Client: Which surface of the target does the binder cover?

Consultant: It covers two helical stretches and an adjoining loop of an anti-anti-sigma regulatory factor from Sphaerisporangium, a patch with hydrophobic side chains flanked by charged and polar ones. The structures are models, and computation rather than measurement decides whether a change strengthens, weakens or maintains binding.

Client: The target sequence is: MTSMVVSSRFVVIGLRGHLGPSTYSALKERLAWALALMLPPRIIVDVSELASARTEGVTVLRNGTDHARAAGGLLLVCGNAAVLGSAEEGGPLDVRSTMGEAIREIALHGGDQGSGQPSG

The starting binder, a nanobody, is: QVQLVESGGGLVQAGGSLRLSCGASGTIPSPTVRGWYRQASGKQRELVASINLKDEREYADSVKGRFTISRDNAKNTVYLQMNSLKPEDTAVYYCKALQFSDTNFHFYWGQGTQVTVSS

Co-folded model of the target and the binder:
């Protein structure tokens, strides 16, 4: 089951149950919509209630992550990402342990404080 | 390969209306999401309106009630009806298409069309 909550600063997509052939279409549609709702995209995928995921579903999430980055934004996965398999820090998914951590990361990337200068 | 082409931009007085169109060169499958974005001079590009295959629509707060997005699948075209135009709507308007295929996303941008609203 896939849910979606939109705010002015980010979009949250919640995944529950099993990510498999019967649910890929819903996930794809919600990700495509989320990628379009704000520029740059700021998306959190919450997998805390996800029981299992097939490889093809994880690939959809990875490709969504790549597209968000290409558009100058980000897509973060939060919750128990172990269900997704190899959710390593250096992998294609951006994983945070909690929703709060994901929201803080989005706020820094979203530039609410301006970009801050890098100070070289 | 696929290029989006915007048309219908131009100069208009405040309070006036314009209708933007976005077509595609060549044949593409129906995009999953179509949208209009704008960039005013010195500002970042922002969402104006988007529509998906289920006819869900989203608008920037600044244009709600004045702008309407629509699509014609037979012509593979998306439109933006812009009413009650204000000088603040002056910008280059871009269309974007997001195509979903298997596990991958493809996106396409148009070249943009200038809209200038004079007071």
């Amino acid at each position: 089951m896939t849910s979606m909550v939109v705010s002015s600063r980010f979009v949250v997509i919640g995944l529950r149950g099993h990510l498999g052939p019967s649910t890929y279409s819903a996930l794809k549609e919600r990700l495509a919509w989320a990628l379009a709702l704000m520029l740059p995209p700021r998306i959190i995928v919450d997998v805390s209630e996800l029981a299992s995921a097939r490889t093809e579903g994880v690939t959809v999430l990875r490709n969504g992550t790549d597209h968000a980055r290409a558009a100058g934004g980000l897509l973060l996965v939060c919750g128990n990402a172990a269900v997704l398999g190899s959710a390593e820090e250096g992998g294609p998914l951006d994983v945070r342990s909690t929703m709060g951590e994901a929201i803080r990361e989005i706020a820094l990337h979203g530039g609410d404080q301006g970009s801050g200068q890098p100070s070289g | 390969q696929v290029q989006l082409v915007e048309s219908g931009g131009g100069l208009v007085q405040a309070g006036g209306s314009l209708r933007l169109s976005c077509g595609a060169s060549g044949t593409i499958p129906s995009p999953t999401v179509r949208g209009w974005y704008r960039q005013a001079s010195g500002k970042q590009r922002e969402l104006v309106a988007s529509i998906n295959l289920k006819d869900e629509r989203e608008y920037a707060d600044s244009v709600k009630g004045r702008f309407t997005i629509s699509r014609d699948n037979a012509k593979n075209t998306v439109y933006l009806q812009m009413n009650s135009l204000k000088p603040e709507d002056t910008a280059v308007y871009y269309c974007k298409a997001l195509q979903f295929s298997d596990t991958n996303f493809h996106f396409y941008w148009g070249q943009g069309t200038q809209v200038t609203v004079s007071s």

Consultant: Numbering runs sequentially along each chain, without an antibody scheme. Substitutions are always in the binder, and each mutant is compared with the parent sequence, meaning the best design up to that point.

Client: What does F105V in CDR3 do?

Consultant: F105 lies against the target's L31, A32, L35, N63 and G64, and hydrogen-bonds to its H67 through the backbone. With valine, the modelled interface deteriorates sharply. No reliable binding arrangement emerges, probably because valine is too short to span the two helices as the ring does.

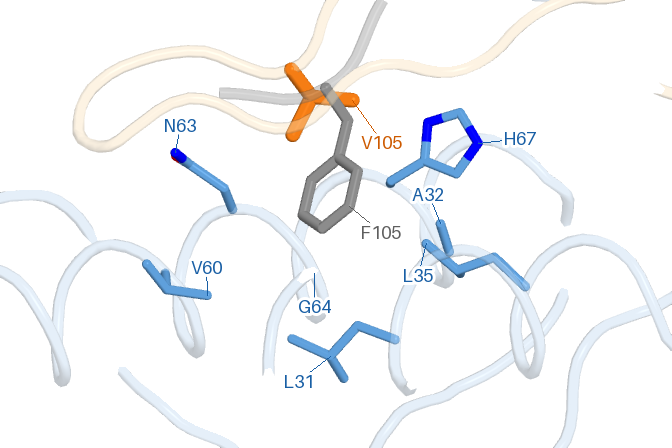
F105V beside target L31, A32, L35, N63, G64 and H67, with the old side chain gray, the new one orange and target residues blue. Only one of the repeated predictions is pictured each time, with dashes for its possible hydrogen bonds; some don't hold up in repeat predictions, and the text doesn't count them.

Client: What about K54Q/L98F/T103Y/F105H?

Consultant: K54 in CDR2 forms a salt bridge with target E29. In CDR3, L98 touches target A32 and L35, T103 meets target E56, T59, V60 and N63, and F105 spans the helices. The mutant is predicted to bind far worse and has no dependable placement. It removes a charge, enlarges two side chains and makes a buried ring more polar, so no single cause can be assigned.

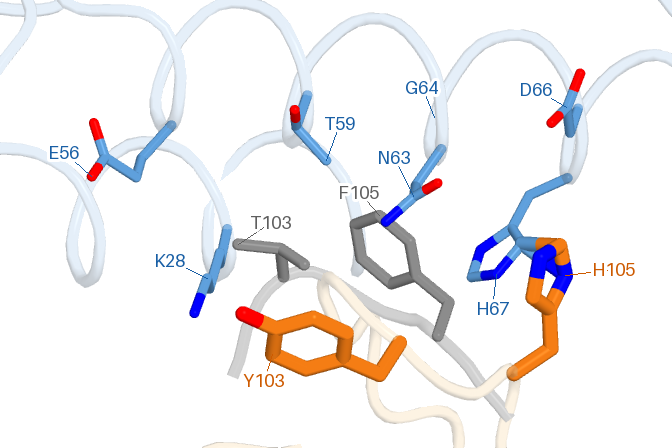
F105H and T103Y with target K28, E56, T59, N63 and H67.

Client: And D102G, also in CDR3?

Consultant: D102 makes a backbone hydrogen bond to target K28. The substitution is computed to be favorable, and this mutant becomes the parent sequence. Glycine keeps the same bond, so the acidic side chain appears dispensable. Extra backbone freedom may help the loop settle, though the contacts do not show why.

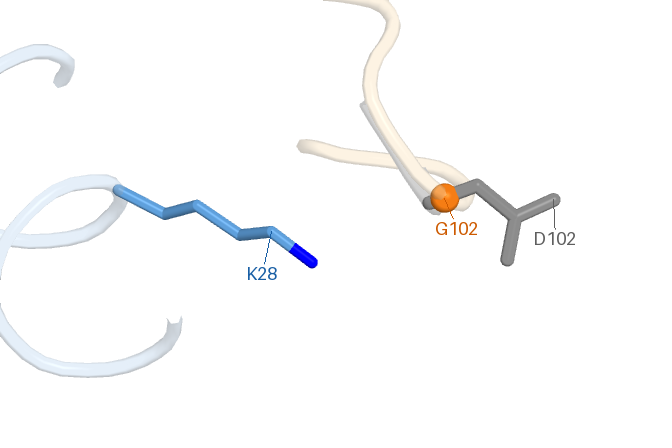
D102G next to target K28.

Client: How does L98I fare?

Consultant: L98 rests on target A32 and L35. The modelled interface improves, and I98 is carried forward. Isoleucine keeps both contacts and reaches target A36, which binder V33 gives up, while binder F107 gains target L35. Branching nearer the backbone seems to fit this nonpolar helix face better.

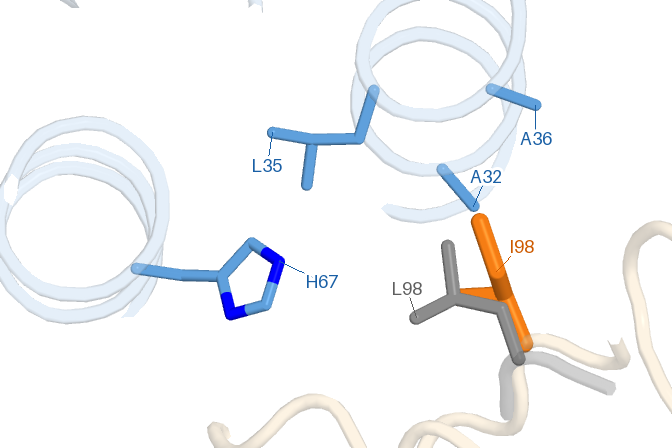
L98I among target A32, L35, A36 and H67.

Client: What happens with V33M/I51Y/F100Y/T103N?

Consultant: V33 in CDR1 contacts target A32 and W33, and I51 in CDR2 only grazes that tryptophan. F100 in CDR3 leans on target K28 and V60, while T103 sits along the second helix, hydrogen-bonded to target N63. The combination is computed to be highly unfavorable, leaving the binder's position uncertain. Added bulk may crowd the interface, but the substitutions cannot be judged separately.

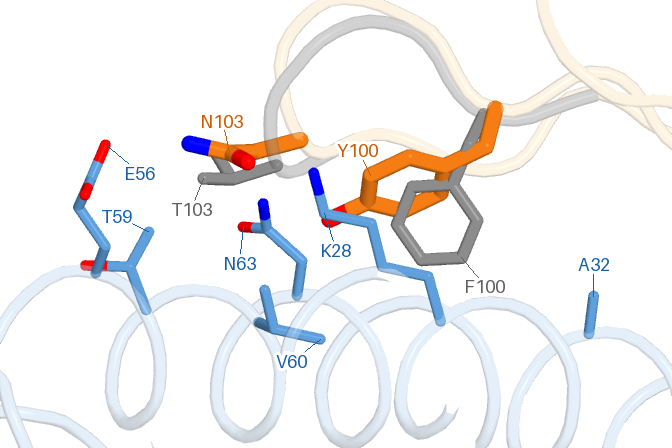
T103N and F100Y near target K28, A32, E56, T59, V60 and N63.

Client: Take T32N/E58K/S101R/N104D.

Consultant: T32 in CDR1 touches target E29 and A32, and E58 in CDR2 lies over target W33 and L37. In CDR3, S101 has no lasting contact and N104 hydrogen-bonds to target N63. This mutant is predicted to bind better and becomes the parent sequence.

K58 covers the same pair as the glutamate, and neither N32 nor R101 holds a persistent contact. D104 rests against target N63 and hydrogen-bonds to target H67. Binder F100 adds target E29 and F105 adds target V60, although T103 loses one hydrogen bond to target N63. A reseated CDR3 could explain the gain, but the credit belongs to the set.

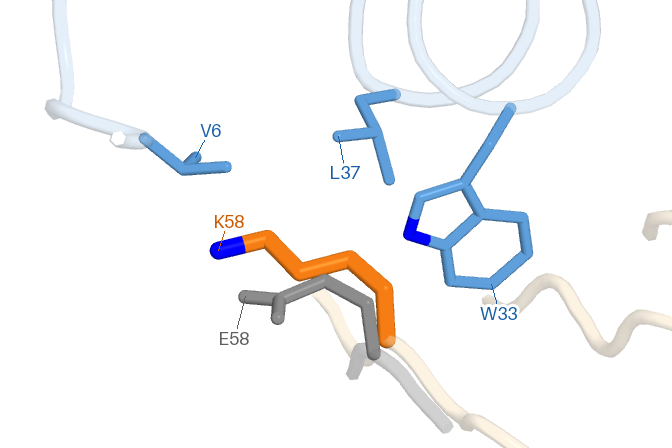
E58K with target V6, W33 and L37.

Client: What does V33I do?

Consultant: Binder V33 sits against target A32 and W33. The modelled interface deteriorates severely. Isoleucine touches both, but binder E56 loses its salt bridge to target R30 and its contact with target W33, and binder I98 leaves target L35. Despite new contacts from binder Y37 and F100, the extra carbon seems to push a close fit out of register.

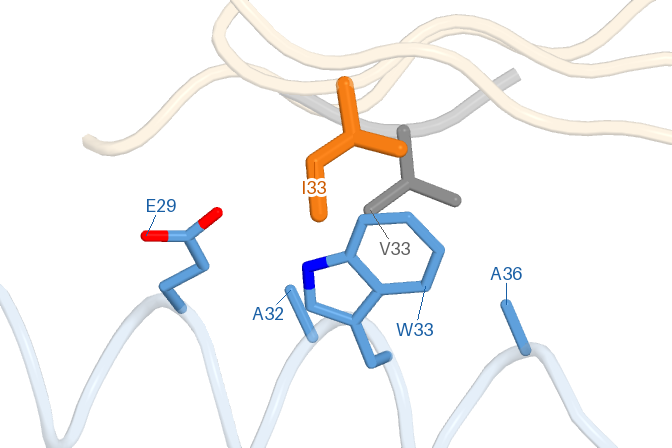
V33I beside target E29, A32, W33 and A36.

Client: And I51L?

Consultant: I51 just brushes target W33. Predicted binding is essentially unchanged, so the parent sequence stays. Leucine is equally marginal, which probably explains the tolerance, and a new contact between binder W109 and target P118 brings no evident benefit.

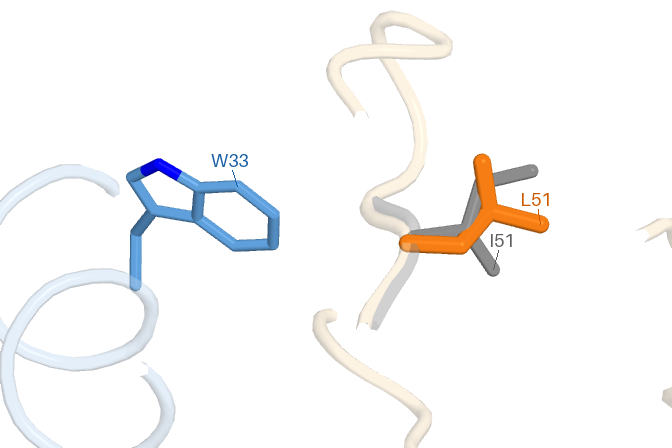
I51L near target W33.

Client: How about F107H in CDR3?

Consultant: F107 contacts target L35 and H67. The substitution is computed to be about neutral and is not kept. Histidine leaves L35 but stays against H67 and hydrogen-bonds to it. Binder S50 replaces binder Y37 in bonding to the backbone of target A36, and I98 loses touch with that alanine. Gains and losses appear to cancel.

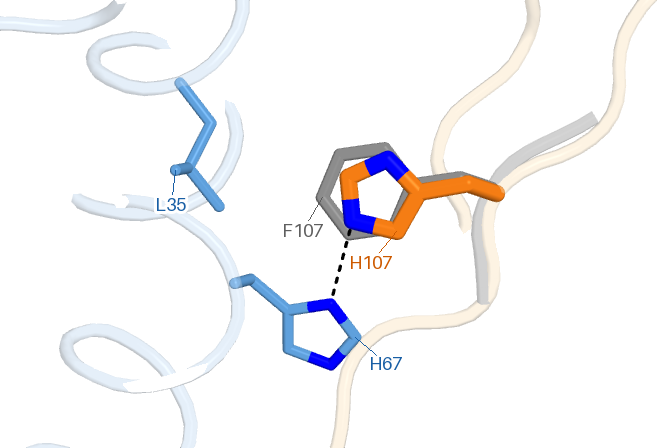
F107H with target L35 and H67.

Client: What comes of R57G in CDR2?

Consultant: R57 makes only glancing contact with target W33. The mutant is predicted to bind much worse. Glycine has no stable contact, and neighboring binder E56 loses both target R30 and W33, as it does with V33I. Arginine may support the local backbone shape that positions E56, which a flexible glycine would loosen.

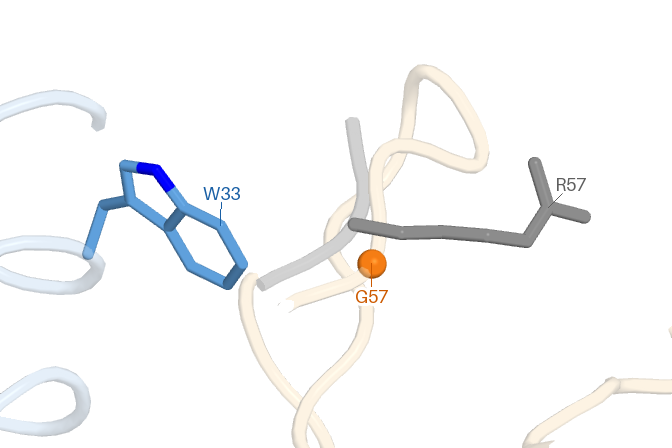
R57G near target W33.

Client: Consider N52L/I98V/D104A/F107Y.

Consultant: N52 in CDR2 hydrogen-bonds to target E29 and lies against target W33. I98 touches target L35 and A36, D104 meets target N63 and H67, and F107 contacts target L35 and H67. Together the substitutions are computed to be strongly unfavorable. On the target side, L52 keeps only W33, V98 reaches only A32, A104 scarcely meets N63, and Y107 keeps only H67. Lost hydrogen bonds and thinner packing on L35 plausibly add up, though their shares are unknown.

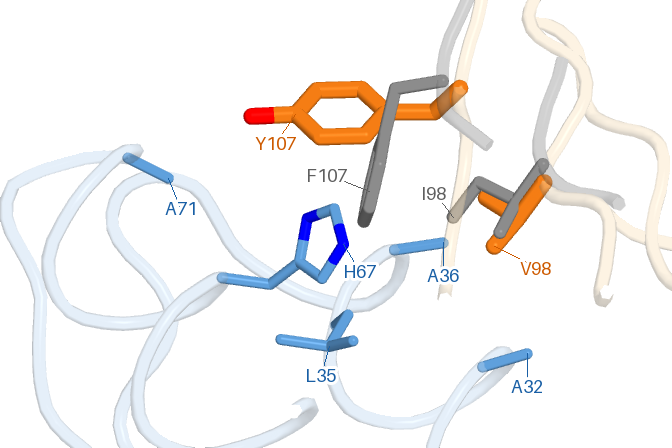
I98V and F107Y among target A32, L35, A36, H67 and A71.

Client: And F107I?

Consultant: The parent's F107 bridges target L35 and H67. The modelled interface holds about level, and phenylalanine stays. Isoleucine retains H67 alone, while binder K54 gains target E29 and binder K96 hydrogen-bonds to the backbone of target L35. Position 107 evidently does not need an aromatic ring.

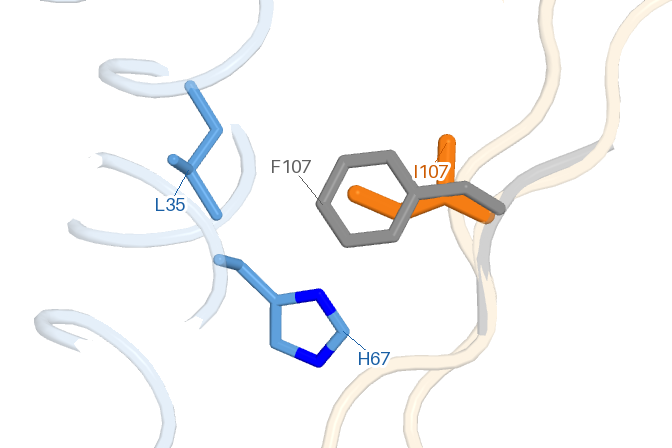
F107I beside target L35 and H67.

Client: What does N52H do?

Consultant: N52 pairs a hydrogen bond to target E29 with packing on target W33. This mutant is predicted to bind worse. Histidine touches both but drops the hydrogen bond, suggesting that the compact amide is better shaped to engage the glutamate.

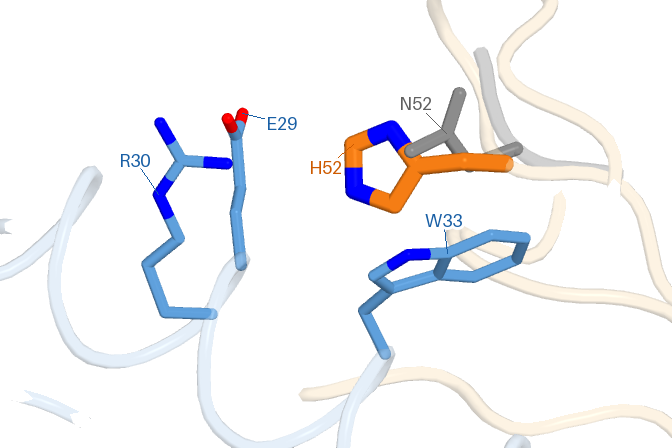
N52H with target E29, R30 and W33.

Client: What about I98R?

Consultant: I98 rests on target L35 and A36. The modelled interface deteriorates drastically, and no trustworthy arrangement of the complex is found. A long, charged side chain is probably hard to bury against this hydrophobic surface.

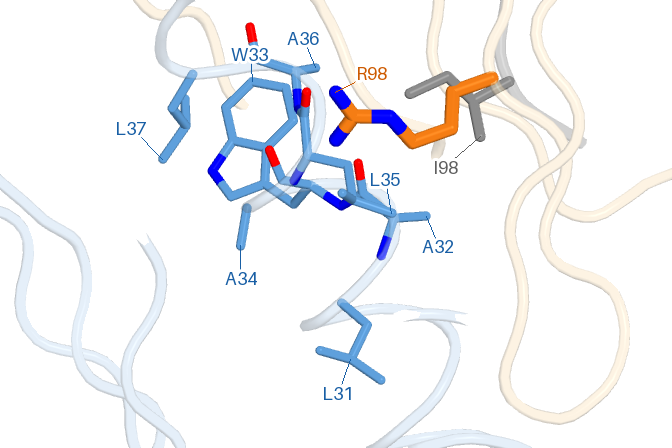
I98R, overlaid on the earlier design's pose, against target L31, A32, W33, L35 and A36.

Client: How does F100K fare?

Consultant: F100 lies across target K28 and E29. The substitution is computed to be very unfavorable. Lysine keeps both contacts and even forms a salt bridge with E29. Placing a positive charge beside K28 may cost more than that bridge returns, though the contacts alone do not account for so large a loss.

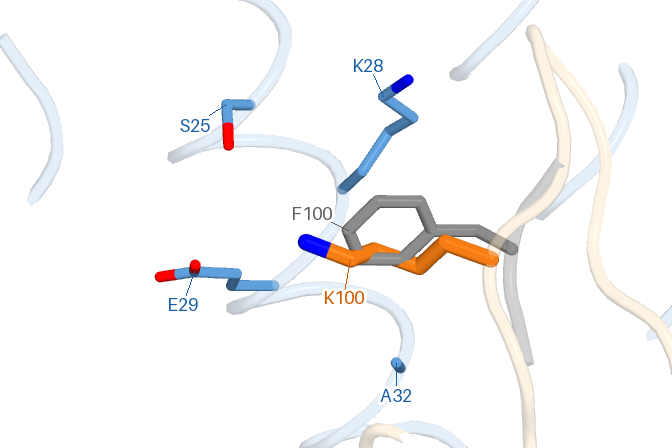
F100K near target S25, K28, E29 and A32.

Client: And F100A?

Consultant: It replaces the same ring over target K28 and E29. The modelled interface improves, making this mutant the parent sequence. Alanine touches only K28. A small, neutral side chain may let CDR3 sit more comfortably beside these charged residues, even with less contact.

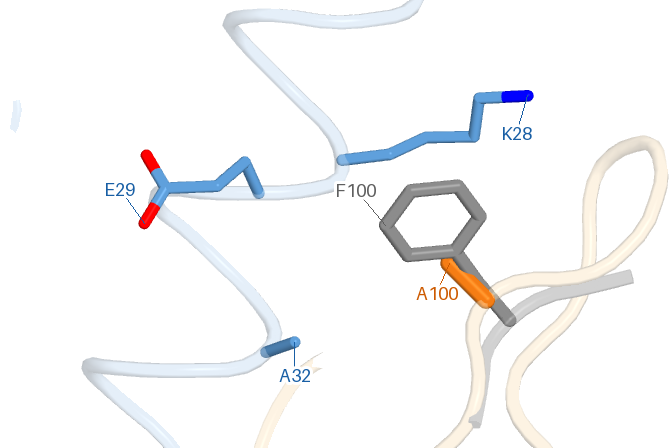
F100A beside target K28, E29 and A32.

Client: What happens with I51V/R57D/D104S/F105G?

Consultant: I51 and R57 skim target W33, and D104 meets target N63 and H67. F105 is surrounded by target K28, L31, A32, L35, V60, G64 and H67. The mutant is predicted to bind far worse, with no convincing docked position. Losing the ring is a likely contributor, given F105V, but the other substitutions may matter too.

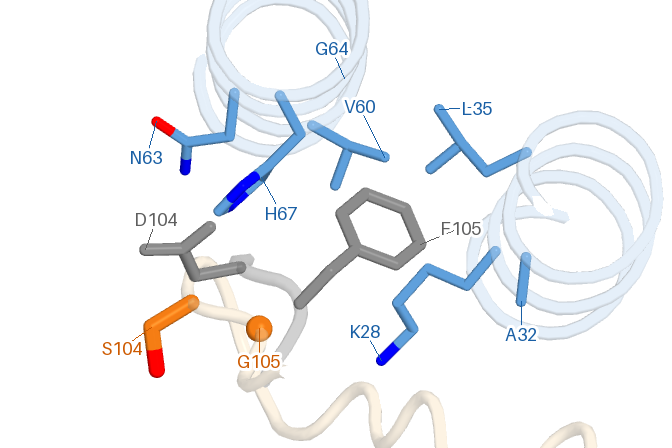
F105G and D104S, overlaid on the earlier design's pose, with target L35, V60, N63, G64 and H67.

Client: What does I51L do now that the parent sequence carries A100?

Consultant: I51 still only grazes target W33. The substitution is computed to make little difference and is not adopted. Leucine has the same faint contact, again suggesting a position peripheral to the interface.

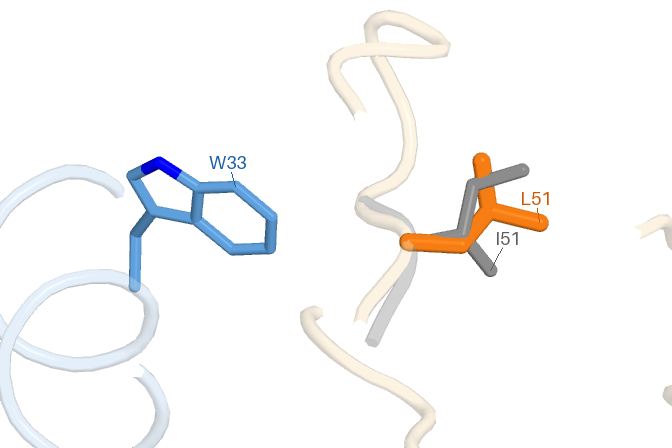
I51L alongside target W33.

Client: And A100R?

Consultant: A100 touches target K28. The modelled interface deteriorates. Arginine keeps that contact and hydrogen-bonds to the side chain and backbone of target S25, and binder F107 regains target L35. However, binder F105 loses target V60 and G64. As with lysine, new polar bonds seem not to repay the cost of a long, positive side chain here, which may disturb the neighboring loop.

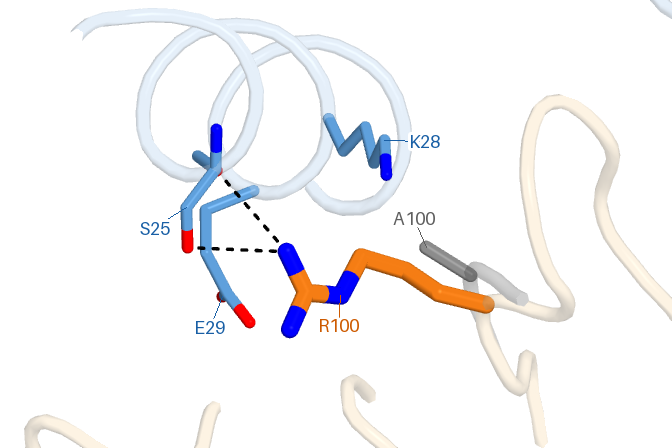
A100R with target S25, K28 and E29.

Client: Which design comes out best overall?

Consultant: The one carrying T32N/E58K/L98I/F100A/S101R/D102G/N104D. It is predicted to bind far better than the starting nanobody, and its interface is modelled with confidence.

Its sequence is: QVQLVESGGGLVQAGGSLRLSCGASGTIPSPNVRGWYRQASGKQRELVASINLKDERKYADSVKGRFTISRDNAKNTVYLQMNSLKPEDTAVYYCKAIQARGTDFHFYWGQGTQVTVSS

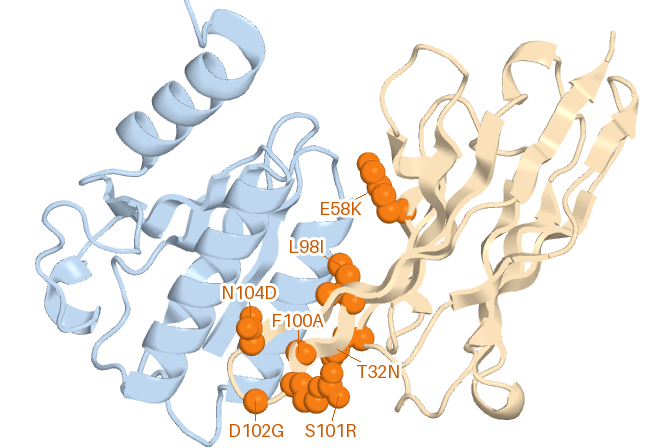
The whole final complex, with the target pale blue, the binder pale orange and side chains that differ from the start as orange spheres.

Client: So what does this target want from a binder?

Consultant: The predictions favor a large hydrophobic ring, binder F105, between the two helices, and compact branched side chains, I98 and V33, on the target's A32, L35 and A36 face. They favor a small, neutral residue at binder position 100 and glycine over aspartate at 102, both next to target K28. Binder T103 and D104 line the second helix, hydrogen-bonding to target N63 and H67 respectively, though neither is tested alone.

Around target W33, the models prefer an amide at binder N52 to bond with target E29, and an acidic binder E56 held in reach of target R30. Binder K58 and framework L47 cover target L37, and framework Y37 and R45 cover target L39. Binder position 51 tolerates leucine, and 107 tolerates histidine or isoleucine.

The predictions argue against shrinking binder F105, enlarging V33, putting glycine at 57, or placing long positive side chains at 98 or 100. An added salt bridge or hydrogen bond is no assurance of better predicted binding, and keeping the hydrophobic center well seated appears to matter more.